The target is a DUF3805 domain-containing protein from Flavobacteriaceae, or possibly one domain of it: MPKKLFNTLMTRILFKNISLFDVPEFTFTISFPKYLWTYRKVSKNQFWFVNKKNNQAIILEYFNDTIYNDDMIKNELNHVYTLSTIGDFTSFLKCKNFKEYSTLEYEWIIIDSGMKIIFSCSILDNKSEEQKANDYNEAYSILNTLKISSSEDCNNSIIR

The starting design is a minibinder of 69 residues: MNIFLRIINKAGFDPEAKQKLYDLYEQLQKAEKEGNTEEYRRLADEMWELAFELAEELAAEEEEEEEEE

This is the structural model for those sequences.
């Protein structure tokens, strides 16, 4: 079996794709290993993803409520956040250290196509550096699968 | 008191709901300390299912308030 075809089949067997929105113009999708993570849509605009192995969780919130243009919002965020990436998107990243709980909380904000998407993830800071890196990478690998698909028109997605 | 408590606090649960989840979390930590893997998985499933249920109830309440507008 060709290695590429085998990897594609294993990905479809092992991963679940979900749509993350109720916005008519766009489909946001995210993929995760279905044997390791579970998810629940807890409100019209919020999902929780829970890692069954270590009880790590990701909270996803999304908002179709941009009264101002994206550039104005991005300029305000640049004062507090640093630039990072999620998939093909520029994101605004902030990390907070909650010493009383021995946790690092990461927050990524994406402003794109009239949408604001916020990912929040907490990682235990009292583990080895190798384990902390593994926990981060496991969560980030899910976030990094984020895609936008327009149901009718993807041609005008110029900046990402 | 770590990742779980941070997530619950962001969800905006009332104090009584948070106490129920906190009690389960304490039992989970005890199971982890004792190395009881089976109890740990059982408690984790129970804790997260309760958290999901409470979050869905809160979201339903918010939707009712919007409709009353």
């Amino acid at each position: 079996m060709p290695k590429k075809l085998f990897n594609t089949l294993m990905t479809r067997i092992l991963f679940k794709n979900i749509s993350l929105f109720d916005v008519p113009e766009f489909t946001f999708t995210i993929s995760f290993p279905k044997y390791l993570w579970t998810y629940r849509k807890v409100s019209k605009n919020q999902f929780w993803f829970v890692n069954k192995k270590n009880n790590q969780a990701i909270i996803l919130e999304y908002f179709n409520d941009t009264i101002y243009n994206d550039d104005m919002i991005k300029n305000e965020l640049n004062h507090v956040y640093t630039l990072s990436t999620i998939g093909d998107f520029t994101s605004f990243l902030k990390c907070k250290n909650f010493k009383e709980y021995s946790t690092l909380e990461y927050e990524w904000i994406i402003i794109d196509s009239g949408m604001k998407i916020i990912f929040s993830c907490s990682i235990l800071d009292n583990k080895s550096e190798e384990q902390k890196a593994n926990d981060y990478n496991e969560a980030y690998s899910i976030l990094n699968t984020l895609k936008i698909s327009s149901s009718e028109d993807c041609n005008n997605s110029i900046i990402r | 008191m770590n990742i779980f408590l941070r997530i619950i606090n962001k969800a905006g649960f009332d104090p009584e709901a948070k106490q129920k989840l906190y009690d389960l979390y304490e039992q989970l930590q005890k199971a982890e300390k004792e190395g009881n893997t089976e109890e740990y998985r059982r408690l984790a499933d129970e804790m997260w299912e309760l958290a999901f249920e409470l979050a869905e109830e809160l979201a339903a309440e918010e939707e009712e308030e919007e409709e009353e507008e």

The target site consists mostly of strands, which carry R40, V42, W48, V50, N55, A57, F98, T103, E105 and S122 to L124. Beside them lie a loop holding K52 and a helical segment holding E100 and Y101. Every structure and every change in binding described here is a computational prediction, not an observation. Substitutions are always in the binder, and each trial is compared with the reference, the best design so far. At first this is the starting design, which cannot be placed on the target with confidence.

What happens with N2Y/E56Y, in the binder's opening loop and third helix?

Predicted binding is weaker. Both substitutions bring in large aromatic side chains, and one removes a negative charge. Neither this variant nor the reference has a reliable position on the target, so contacts cannot explain the difference.

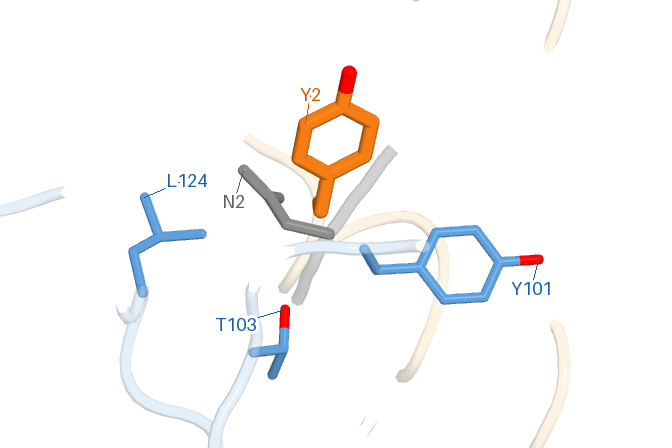
N2Y is shown near target Y101, T103 and L124, with the old side chain gray, the new one orange and target residues blue, as in all the close-ups. These views use one predicted model apiece and draw its polar contacts as dashes; the description keeps to bonds found in a majority of the models.

How does I3Y/E49D/F52E, in the first and third helices, compare with the start?

It underperforms in silico. The trial puts a ring in place of a branched side chain, shortens an acid and turns a hydrophobic residue into a charged one. The binder's placement remains uncertain, leaving the cause open, and the starting design stays the reference.

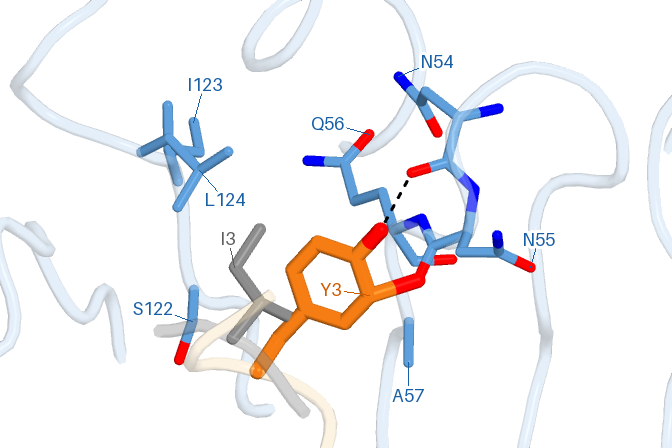
I3Y is shown with target N54 to A57 and S122 to L124.

What is the effect of R6H/A11L, in the first helix and the loop after it?

The predicted effect is positive, and the binder now has a well-defined placement. Binder H6 rests against target F98, Y101 and E105 and hydrogen-bonds to target T103, while binder L11 lies against target W48. Histidine plausibly suits this mixed surface because its ring can both meet aromatic neighbors and form hydrogen bonds. Leucine offers tryptophan more nonpolar surface than alanine does. Their separate contributions are unknown, and both pass into the new reference.

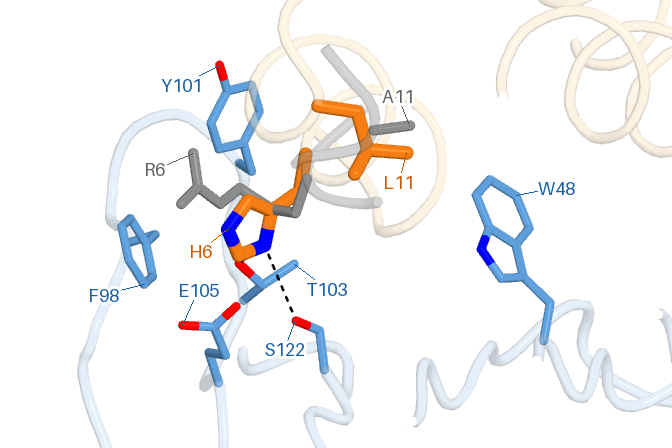
R6H and A11L are shown with target W48, F98, Y101, T103, E105 and S122.

Where does L5A/A44L, in the first and third helices, leave the design?

It is a poorer predicted binder, and its placement becomes uncertain again. In the reference, binder L5 leans on target Y101, whereas binder A44 only grazes target N55. Alanine may leave the tyrosine ring uncovered, or leucine may crowd the polar asparagine. The reference is unchanged.

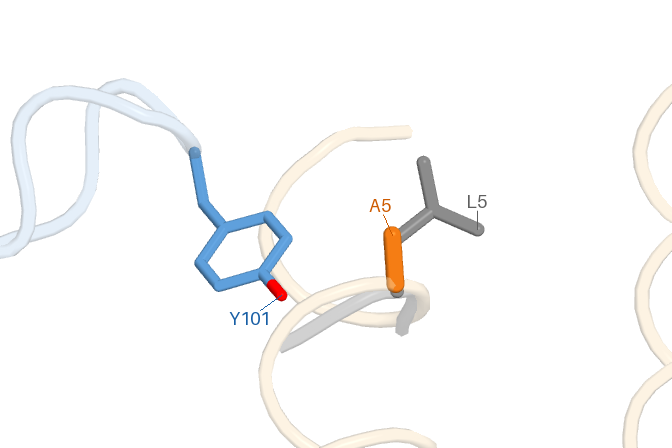
L5A is shown beside target Y101.

What comes of N2S/F52M, in the opening loop and third helix?

This variant outperforms the reference in silico and replaces it. Binder S2, like the asparagine before it, only brushes target Y101, T103 and L124. Binder M52 keeps the phenylalanine's contacts with target R40, W48 and V50, and binder H6 gains a hydrogen bond to target E105. Flexible methionine may fit this patch more easily than a rigid ring, although the gain belongs to the pair.

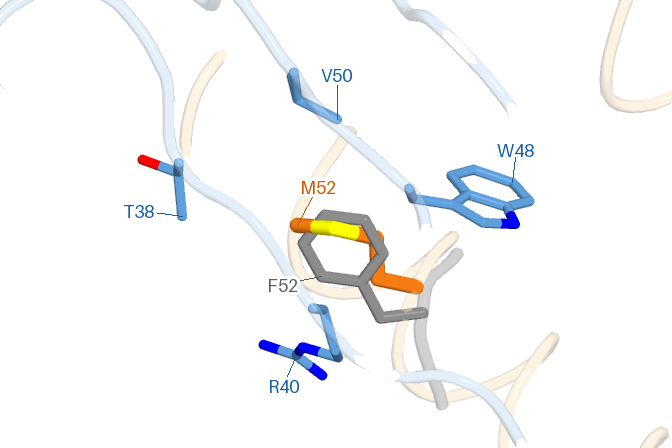
F52M is shown with target T38, R40, W48 and V50.

How does the binder respond to L28K/A51L, in the second and third helices?

Predicted binding is much weaker, so neither substitution is kept. Binder residue 28 skims target N55 as either leucine or lysine. Binder L51 presses against target W48, which alanine only just reached, but binder A55 loses its contact with target V42. The added bulk may shift the third helix, or lysine may disturb the binder's own packing. A closer local contact need not improve the whole interface.

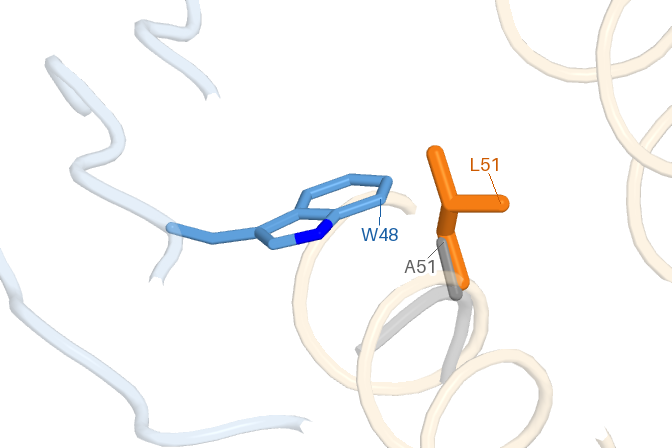
A51L is shown beside target W48.

What does I3V/E32F/K33S, in the first and second helices, do?

The result is expected to be a weaker binder, and the reference stands. Binder V3 keeps the isoleucine's contacts with target S122, I123 and L124, positions 32 and 33 make no lasting target contact before or after, and binder H6 adds packing against target T103. Valine is one carbon smaller and may fill its place less well, but the contacts do not show a clear cause.

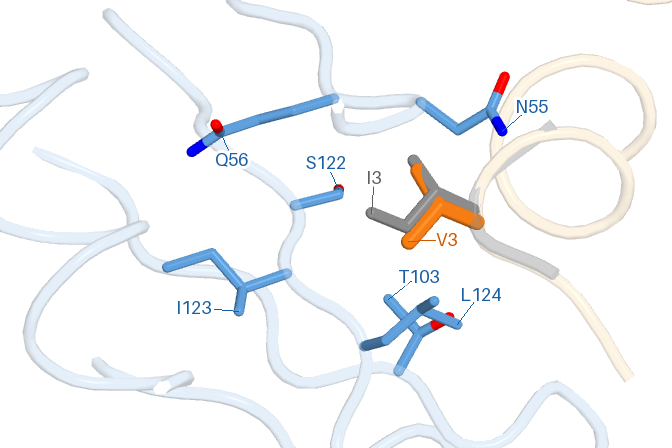
I3V is shown with target N55, Q56, T103 and S122 to L124.

How does S2K/E49R/A55R, in the opening loop and third helix, fare?

Its predicted effect is negative, and it is set aside. Binder K2 lies more closely on target Y101 than serine did, and binder R55 keeps alanine's contacts with target V42 and W48 while hydrogen-bonding to target Q46. Binder M52 and A59 also gain contacts, with target V42 and S43 respectively. However, binder E49 had formed salt bridges with target R40 and K52, and R49 merely grazes R40. Reversing the charge beside these basic residues probably costs more than the new contacts return.

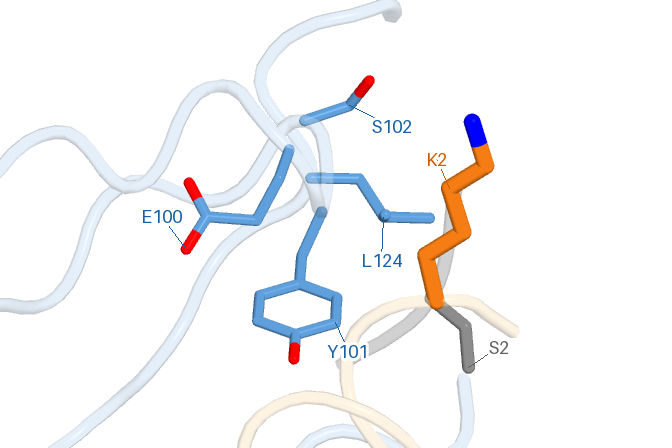
S2K is shown with target E100, Y101, S102 and L124.

What follows from Y25H/E32F, both in the second helix?

Predicted binding is stronger, and this becomes the reference. Neither position holds a steady contact with the target before or after, so the interface offers no explanation. An effect on the binder's own fold is possible. E32F also appeared in the unsuccessful I3V/E32F/K33S trial, which cautions against judging a substitution by the result of its group.

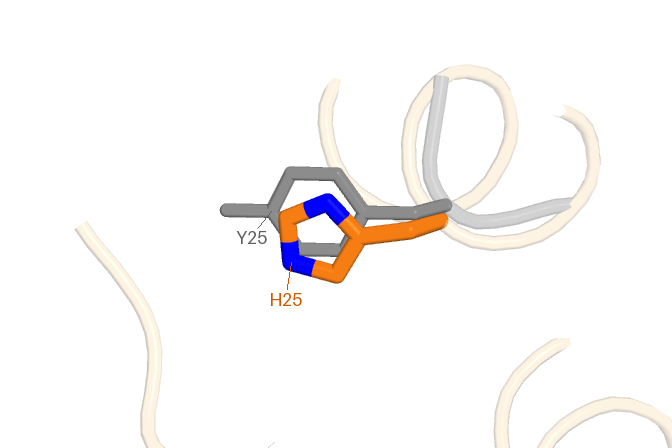
Y25H is shown with no target residue close enough to be drawn.

What happens with I7M/R41K, in the first and third helices?

The variant underperforms by a wide margin in silico and is dropped. Binder I7 sits against target W48, and methionine keeps that contact while also reaching target I59. Binder residue 41 stays off the target as arginine or lysine. Branched isoleucine may fit the tryptophan better than a longer, floppier chain, but the contacts alone do not account for so large a loss.

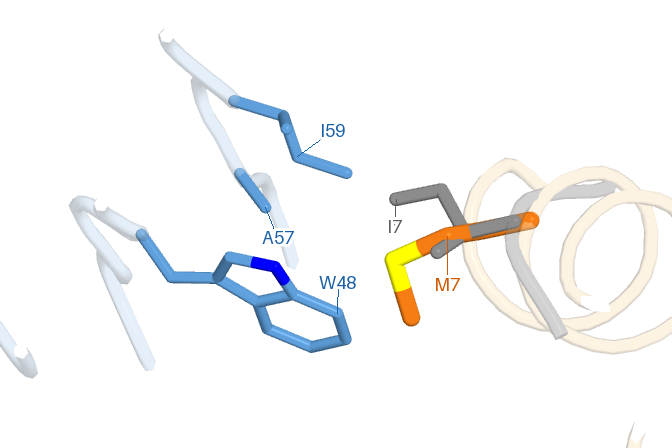
I7M is shown with target W48, A57 and I59.

How does L28H/Q29V/E62R, in the second and third helices, compare?

It is a better predicted binder, and all three substitutions are carried forward. Binder H28 touches target N55 as lightly as leucine did, and positions 29 and 62 remain without steady target contacts. Elsewhere, binder E56 gains packing against target R40, while binder W48 loses its contact with target Q56. This suggests a small resettling of the third helix that cannot be traced to any one substitution.

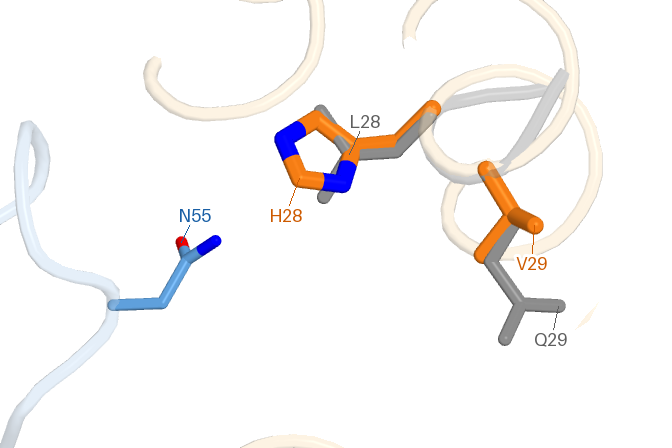
L28H and Q29V are shown with target N55.

What is the effect of I3V/E56D, which shortens side chains in the first and third helices?

The design is expected to be a far weaker binder, so the reference holds. Binder V3 retains contact with target T103 and S122 to L124 and adds N55 and Q56. Binder D56 keeps the glutamate's packing and salt bridge with target R40 but no longer reaches V42. Binder I7 gains target A57 and I59, and binder K10 also gains I59. Meanwhile, binder M1 and N9 lose their packing on target Y101, and binder D45 loses its packing on target K52. The shorter side chains may let the binder slide, despite unchanged charge.

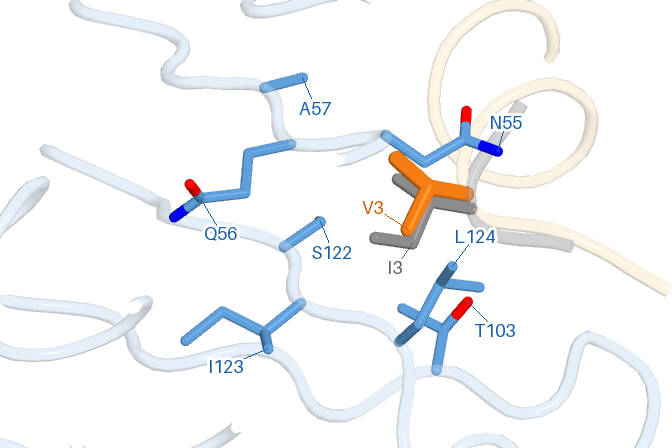
I3V is shown with target N55 to A57, T103 and S122 to L124.

What does L5F/L11V, in the first helix and the following loop, bring?

The predicted effect is strongly negative, and the binder can no longer be placed reliably. In the reference, which is retained, binder L5 covers target Y101 and binder L11 meets target W48. Phenylalanine may be too bulky for the first role, or valine too short for the second. Hydrophobic character alone appears insufficient.

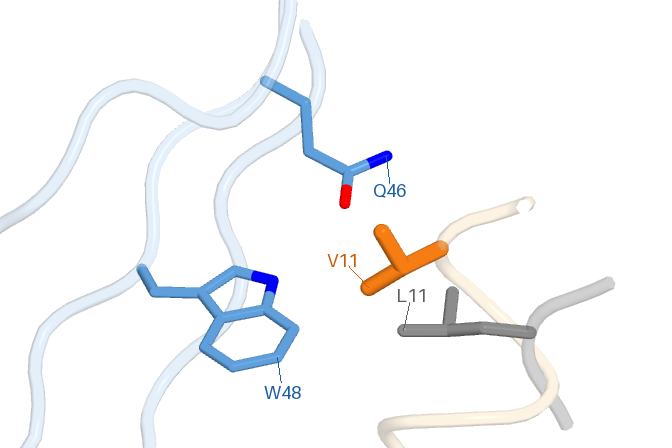
L11V is shown with target Q46 and W48.

How does F4I/I7M/E56D, in the first and third helices, turn out?

Predicted binding is far weaker, with no dependable placement, and the variant is discarded. In the reference, binder F4 has no steady target contact, I7 meets target W48, and E56 lies against target R40 and V42, forming a salt bridge with R40. I7M and E56D have each appeared in another large loss, which casts suspicion on both, though neither has been tested alone.

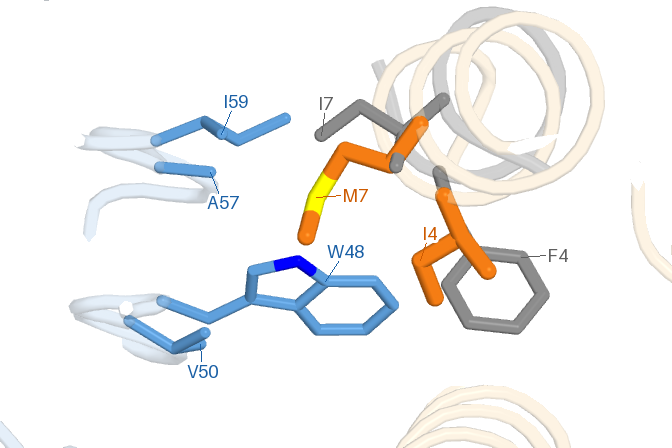
I7M and F4I are shown with target W48, V50, A57 and I59.

What comes of H6I/W48M, in the first and third helices?

This is a much poorer predicted binder, its placement is uncertain, and the reference stays. Binder H6 had rested on target F98 and Y101 and hydrogen-bonded to E105. Binder W48 had spread across target W48, V50, K52, N55 and A57, hydrogen-bonding to N55. Each substitution removes both a flat ring and a hydrogen-bond donor, which probably explains the loss.

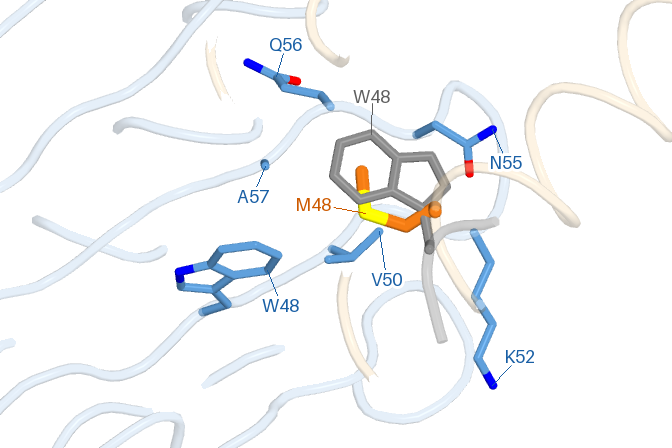
Binder W48M is shown with target W48, V50, K52 and N55 to A57.

How does the binder respond to K10R/A51G, in the first and third helices?

It underperforms in silico, and neither substitution is kept. Binder R10 preserves the lysine's salt bridge with target E105, and G51, like alanine, only skims target W48. Binder I7 gains contact with target I59, while binder M1 loses target Y101. Glycine may loosen the helix, or the broader arginine may nudge the binder aside.

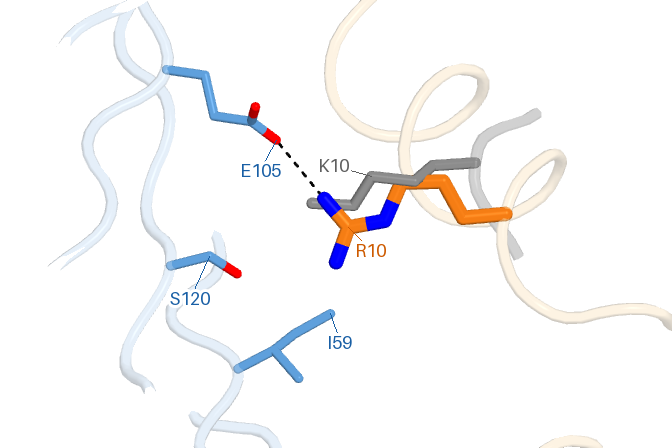
K10R is shown with target I59, E105 and S120.

The best design overall is the reference established by L28H/Q29V/E62R, which also carries R6H/A11L, N2S/F52M and Y25H/E32F. It is expected to be a far stronger binder than the start, and its interface is predicted with confidence.

Its sequence is: MSIFLHIINKLGFDPEAKQKLYDLHEQHVKAFKEGNTEEYRRLADEMWELAMELAEELAAEREEEEEEE

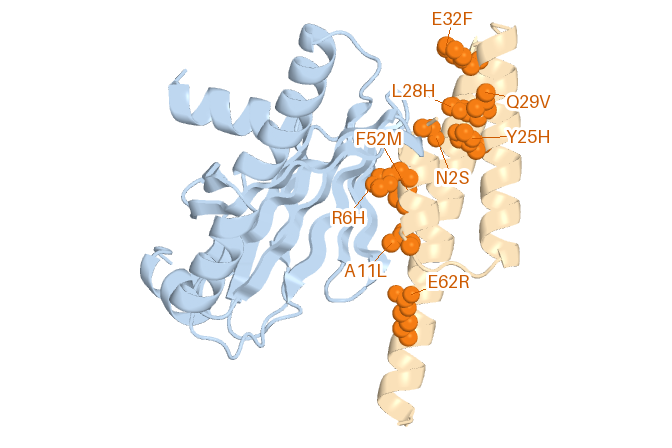
The whole final complex is shown with the target pale blue, the binder pale orange and the side chains that differ from the start as orange spheres.

The predictions favor a binder that meets this target with its first and third helices. Around target Y101, they favor packing from binder M1, L5 and N9, a backbone hydrogen bond from S2, and a histidine at 6 that also reaches target F98 and E105. Binder K10 supplies a positive partner for that glutamate, and isoleucine at 3 fits against target T103 and S122 to L124.

Around target W48, the favored side chains are hydrophobic and of particular sizes: binder I7, L11, W48, M52 and A55, with a small alanine nearby at 51. Binder W48 and Y40 hydrogen-bond to target N55. Basic target R40 and K52 call for acids, with binder D45 pairing with K52, E56 with R40, and E49 with both.

Since substitutions were only tested in groups, the warnings are inferences. The predictions argue against reversing the charge at binder position 49, shortening 3, 11 or 56, resizing 5 or 51, putting methionine at 7, and removing the hydrogen-bonding rings at 6 and 48.